# A nanobody against an LpdD-like protein from Paenibacillus

We started with a 122-residue nanobody whose CDR3 lay across loops and helix ends of its target, an LpdD-like chaperone-like domain-containing protein from Paenibacillus.

Target: MFEQTILPCAGHQIMFSMVSQGEDLCVTIAGGEKPHIGAVALAQVRPSLADPSQFSASVSVLTLLGHKEDEIAKHVAHKLAVATRGNVVVSCGVHIDDATVAQLIEIDQVIRSWCDTFIDKLSS

Starting nanobody: QVQLQESGGGLVQAGGSLRLSCAASGRTSILASVGWFRQAPGKEREFVAAVMWFRSGTYNADSVKGRFTISRDNAKNTVSLQMNSLKPEDTAVYYCAAITPKTSSLREADYWGQGTQVTVSS

Backbone model:
Amino acid sequence: MFEQTILPCAGHQIMFSMVSQGEDLCVTIAGGEKPHIGAVALAQVRPSLADPSQFSASVSVLTLLGHKEDEIAKHVAHKLAVATRGNVVVSCGVHIDDATVAQLIEIDQVIRSWCDTFIDKLSS
Amino acid sequence: QVQLQESGGGLVQAGGSLRLSCAASGRTSILASVGWFRQAPGKEREFVAAVMWFRSGTYNADSVKGRFTISRDNAKNTVSLQMNSLKPEDTAVYYCAAITPKTSSLREADYWGQGTQVTVSS
């Protein structure tokens, strides 16, 4: 599978791209003024150690530009790995020079909303 | 949108075997995982085993590990629980449970069967 979605965000655009690698998923989230790689997160689905009826994921994060993309990359990788019951890698880089607090909040919300919408589509 | 029907319960002597089946019907394409819970009188519902619907992977509770085997047949839309070396403490109503990608816990399953009684006599 190969799928792309472009959403408006903070006066710019974010491109979401997804590519299947067998049962696993590769995701890129790039946008703003200077799309790039800010963080990469790899999630591996597993049952919770405390409760085997609960699914979770182990996530490893590589950060290139500090922590601003690392938390959202980790969040998306974790949620998609649990939802798809597979391994997921997310590369995220959304940059706006001198971004306002409102713009940073909107970037976070658009990415989280995109993720939730995709998972809802899989469940209905 | 998904219906689950258990079968295969009954009375068996300790040390014996039973095979439970859960037939899924309706929009089974939306399932992510299917599993079994059991509930003995006066006790909380206990996780038994689970299998991923479209991926490899099975998971068992410690209390049944080595004795129970969960399996899936997607051509028949069924999940089976082979129960060997049965003990009186395995006596319970066994429920089939199914979750979609949105749900991460089988305890909060989107779909439940009606249950099938398993009774193990000493």

Numbering ran sequentially along each chain, without an antibody scheme. The nanobody's CDR3 followed the target's D51–F55 stretch, passed R85 and reached the C-terminal helix, while CDR1 and CDR2 flanked R85.

Every structure and outcome here came from computation, and none from an assay. Each mutant carried replacements in the nanobody and was compared with the working design, initially this starting sequence.

## F54H+S105N

F54 in CDR2 grazed the target's E23, and S105 in CDR3 brushed its S53 and Q54. The predicted effect was neutral, so we kept the starting design. H54 remained peripheral, while N105 hydrogen-bonded to S53 and Q54. The nanobody's S33 gained a bond to the target's R85, but S33 and I99 lost contact with its F55, perhaps offsetting the gains.

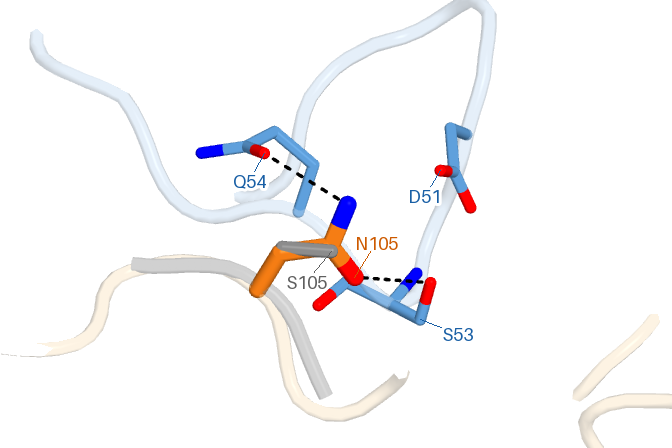
S105N (old side chain gray, new orange) beside the target's D51, S53 and Q54 (blue). These views use one predicted model apiece and draw its polar contacts as dashes; some don't hold up in repeat predictions, and the text doesn't count them.

## M52N+F54H

M52 in CDR2 rested against the target's F55 and R85, with F54 near E23. This mutant was predicted to bind far worse, and no reliable pose emerged. Losing methionine's nonpolar contact with F55 may have mattered in this setting.

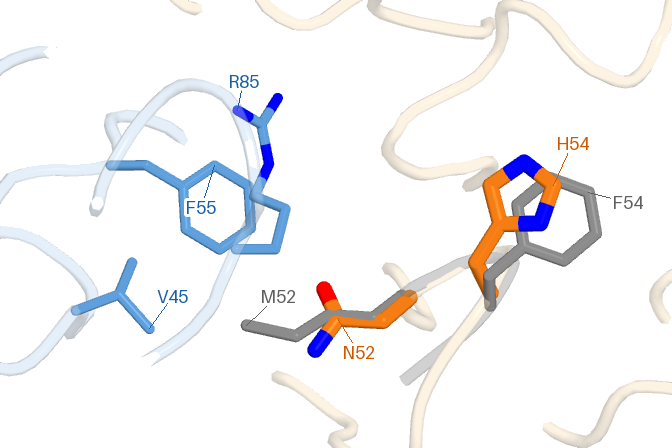
M52N+F54H overlaid on the earlier pose, with target V45, F55 and R85.

## I99F+R107L

In CDR3, I99 touched the target's F55, while R107 formed a salt bridge with D51 and a hydrogen bond to S53. The modelled interface deteriorated sharply, leaving no trustworthy arrangement. Leucine could make neither polar interaction, and phenylalanine may have crowded its neighbors.

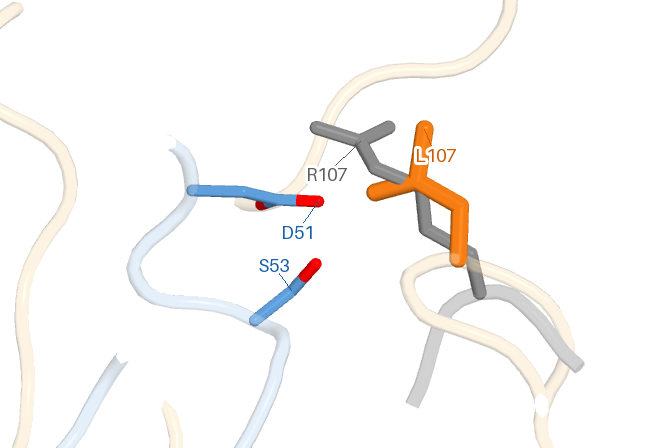
R107L overlaid on the earlier pose, with target D51 and S53.

## S56G+R107N

S56 in CDR2 skimmed the target's E23, and R107 held D51 and S53. The pair badly underperformed in silico and could not be placed with confidence. Asparagine lacked arginine's reach and charge, a plausible cause, though glycine might also have loosened CDR2.

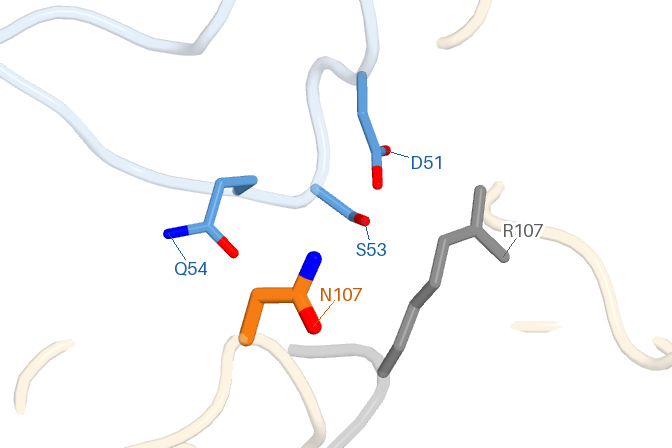
R107N overlaid on the earlier pose, with target D51, S53 and Q54.

## A32W+I99Y

A32 in CDR1 sat against the target's R85, and I99 against F55. The predicted effect was strongly negative, with the pose uncertain. The aromatic rings may have needed more room than this region offered.

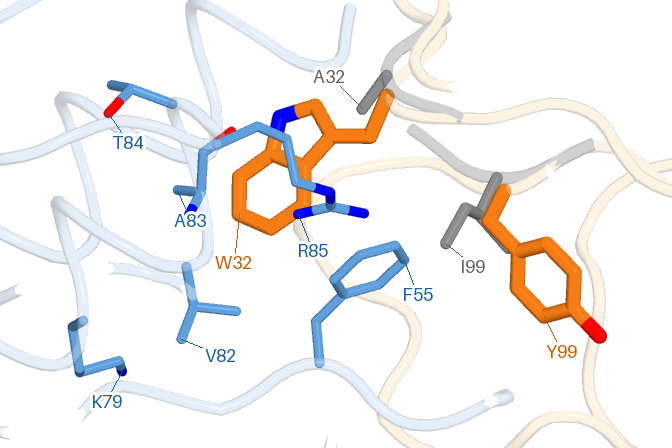
A32W+I99Y overlaid on the earlier pose, with target F55, K79 and V82–R85.

## Y59F+S104R

Y59 in CDR2 leaned on the target's P47 and F55. S104 in CDR3 hydrogen-bonded to Q54 and paired backbones with F55. Predicted binding was much worse, and the placement unreliable. Phenylalanine kept the ring, so suspicion fell on a long arginine where the backbones met.

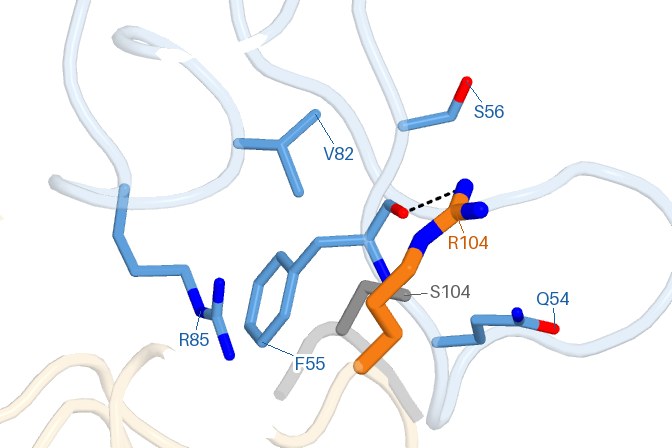
S104R with target Q54, F55, S56, V82 and R85.

## M52D+S105T

M52 contacted the target's F55 and R85, while S105 lay lightly against S53 and Q54. Here the modelled interface deteriorated severely, without a convincing pose. Aspartate might have paired with R85, but a charge beside the F55 ring could have been costly.

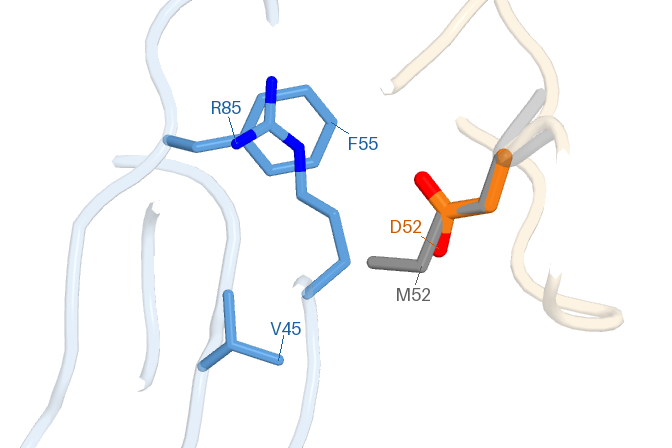
M52D overlaid on the earlier pose, with target V45, F55 and R85.

## P101T+T103Q

In CDR3, P101 nestled against the target's A83, L122 and S123, and the T103 backbone bonded to R85. The mutant underperformed heavily in silico, its position unresolved. Proline's ring probably both filled that patch and stiffened the loop.

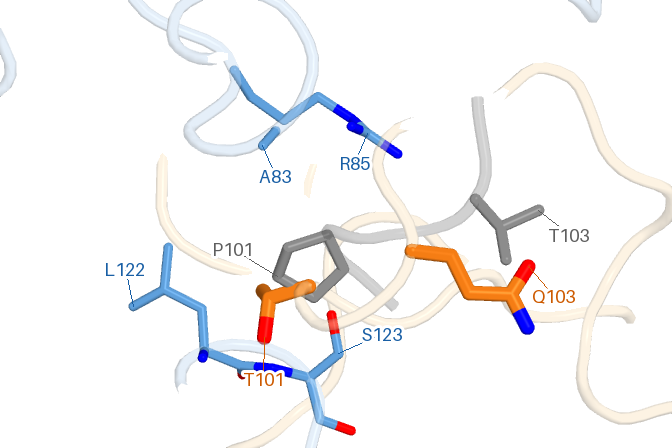
P101T+T103Q overlaid on the earlier pose, with target A83, R85, L122 and S123.

## S104T+R107S

S104 bonded to the target's Q54 and F55, and R107 to D51 and S53. This combination was predicted to bind far worse. T104 kept serine's bonds and added contact with V82, but S107 only grazed S53. The nanobody's R55 also lost its bonds to the target's E23 and T84 backbones. The missing D51 salt bridge was a likely contributor.

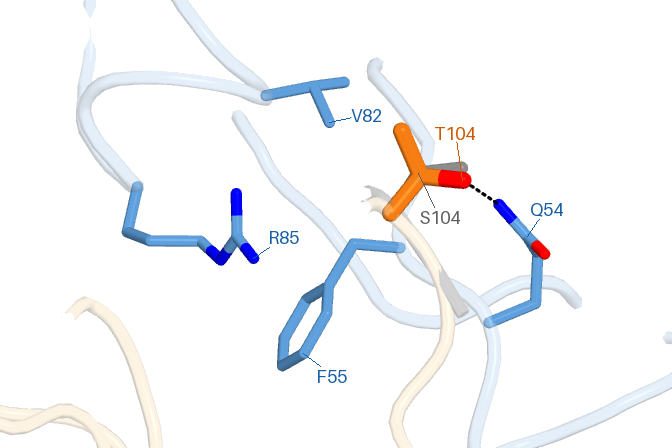
S104T with target Q54, F55, V82 and R85.

## Y59R+S104A

Y59 covered the target's P47 and F55, while S104 engaged Q54 and F55. The modelled interface held about level, and the working design stayed. R59 preserved the packing and bonded to the P52 backbone. A104 gave up the Q54 bond but retained backbone pairing with F55, suggesting that smallness mattered more here than the hydroxyl.

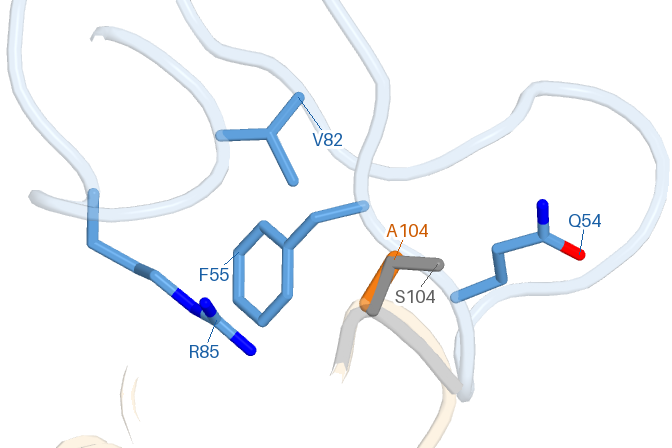
S104A with target Q54, F55, V82 and R85.

## I30S+S105D

I30 in CDR1 rested on the target's S123, and S105 bordered S53 and Q54. A large negative effect was predicted, with no dependable pose. Serine offered less packing surface, and aspartate may have been repelled by the target's nearby D51.

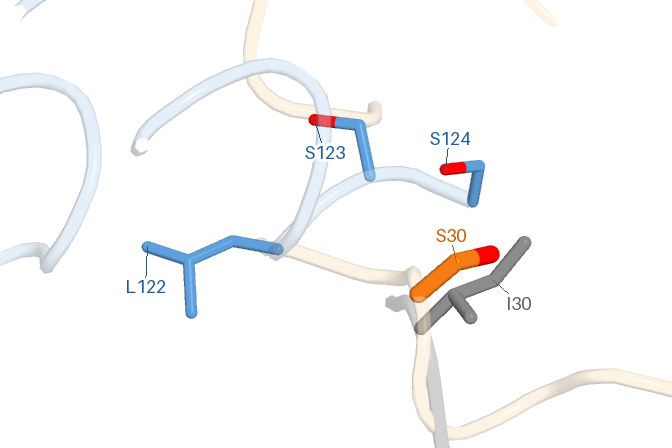
I30S overlaid on the earlier pose, with target L122, S123 and S124.

## I99V+S105R

I99 met the target's F55, and S105 just reached S53 and Q54. In silico, the mutant underperformed by a wide margin, and its pose was doubtful. Arginine may have been too large for that loop, while valine shortened the nonpolar contact without adding a polar group.

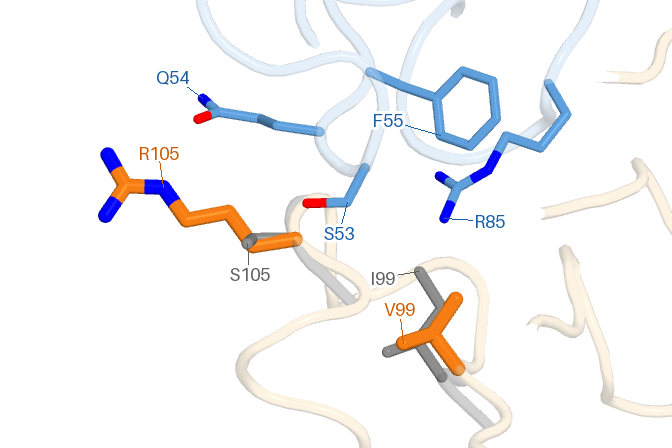
I99V+S105R with target S53, Q54, F55 and R85.

## P101A+K102R

P101 fitted against the target's A83, L122 and S123. K102, next along CDR3, formed a salt bridge with D120 and a backbone bond to S123. The modelled interface deteriorated greatly and lacked a credible pose. Because arginine preserved the charge, losing proline seemed the likelier cause.

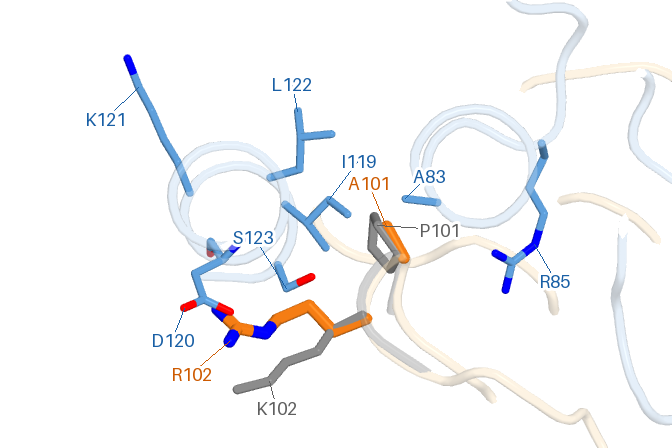
P101A+K102R overlaid on the earlier pose, with target A83, R85 and I119–S123.

## A32P+L106I

A32 touched the target's R85, and L106 in CDR3 paired backbones with S53. The prediction was for much worse binding, with no secure placement. Proline and β-branched isoleucine both restrict backbone shape, so either could have distorted its loop.

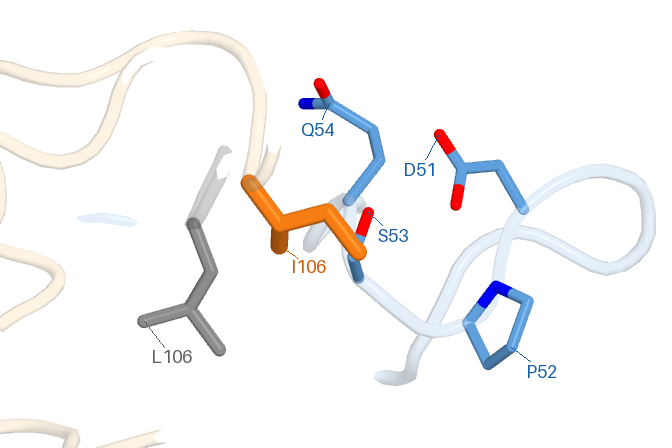
L106I overlaid on the earlier pose, with target D51–Q54.

## P101R+L106F

P101 occupied the target's A83, L122 and S123 patch, while the L106 backbone held S53. The predicted effect was markedly negative, and the pose unclear. Losing proline again looked costly, although phenylalanine's bulk could have contributed.

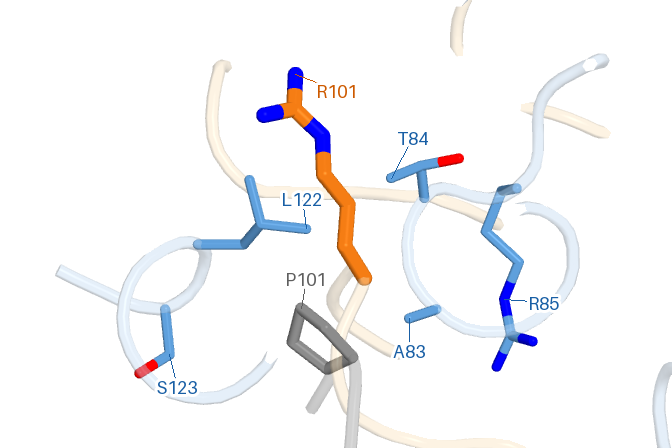
P101R with target A83, T84, R85, L122 and S123.

## I99T+S105N

I99 lay against the target's F55, and S105 made glancing contact with S53 and Q54. This mutant was predicted to bind far better and became the working design. T99 hydrogen-bonded to R85, as did the nanobody's S33, while N105 bonded to D51, S53 and Q54. The nanobody's R55 lost its bond to the target's T84.

Threonine has roughly valine's size, but its hydroxyl can accept a bond from arginine. Asparagine's neutral amide can both donate and accept, apparently suiting the polar loop. S105N had brought no net gain alongside F54H, but neither replacement was tested alone, so the credit belonged to the pair.

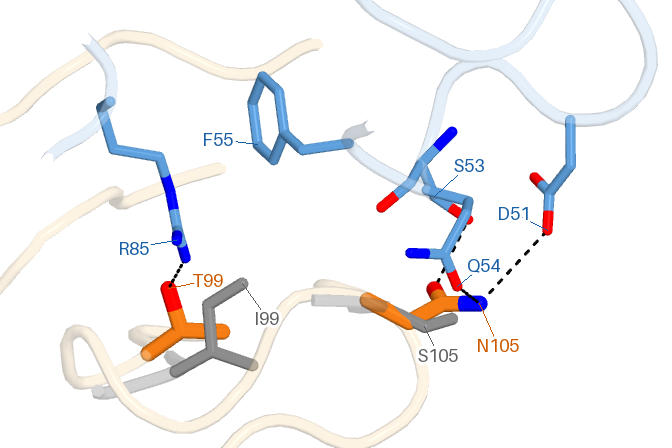
I99T+S105N with target D51, S53, Q54, F55 and R85.

## M52N+F54H with T99 and N105

In the new working design, M52 rested only on the target's R85, and F54 still grazed E23. The mutant outperformed that design in silico, and both replacements were carried forward. N52 stayed against R85, while H54 had no stable target contact. Elsewhere, the nanobody's S56 bonded to E23, its T100 backbone bonded to R85, and framework F37 met S53.

The same pair had been strongly unfavorable earlier. Perhaps methionine became dispensable once it no longer touched F55 and R85 had more polar partners, though the new side chains' own contacts did not explain the gain.

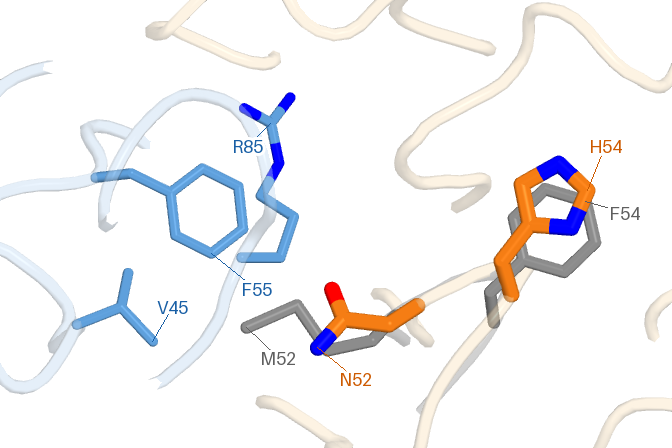
M52N+F54H with target V45, F55 and R85.

## What the predictions favored

The best design carried M52N+F54H+I99T+S105N. It had a confidently modelled interface and was predicted to bind far better than the start.

Final nanobody: QVQLQESGGGLVQAGGSLRLSCAASGRTSILASVGWFRQAPGKEREFVAAVNWHRSGTYNADSVKGRFTISRDNAKNTVSLQMNSLKPEDTAVYYCAATTPKTSNLREADYWGQGTQVTVSS

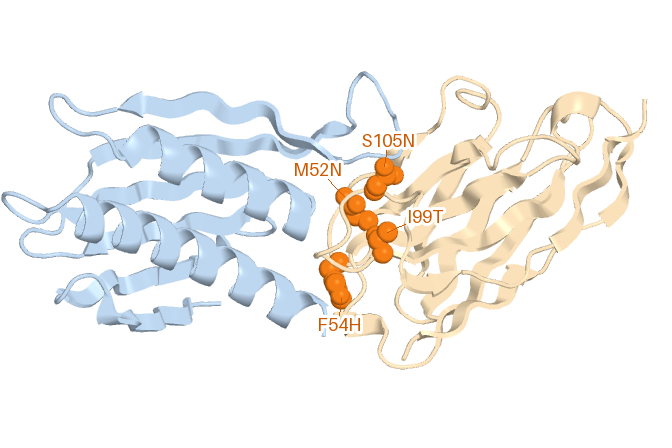
The final complex, with the target pale blue, the nanobody pale orange and changed side chains as orange spheres.

Since replacements came in pairs, the lessons for single positions remained inferences. Around the target's R85, the predictions favored compact, neutral hydrogen-bonding partners such as the nanobody's S33 and T99, with N52 suitable only after I99T+S105N. Along the target's D51–F55 loop, they favored backbone pairing through nanobody positions 104 and 106, a small side chain at 104, asparagine at 105 and arginine at 107 facing D51.

Toward the target's C-terminus, the favored designs kept the nanobody's I30 and P101 for packing and K102 opposite D120. Position 59 covered the target's P47 and F55 with either a ring or a long side chain. The predictions argued against bulk at nanobody positions 32, 99 and 104, charge at 52 or 105, and giving up P101 or R107.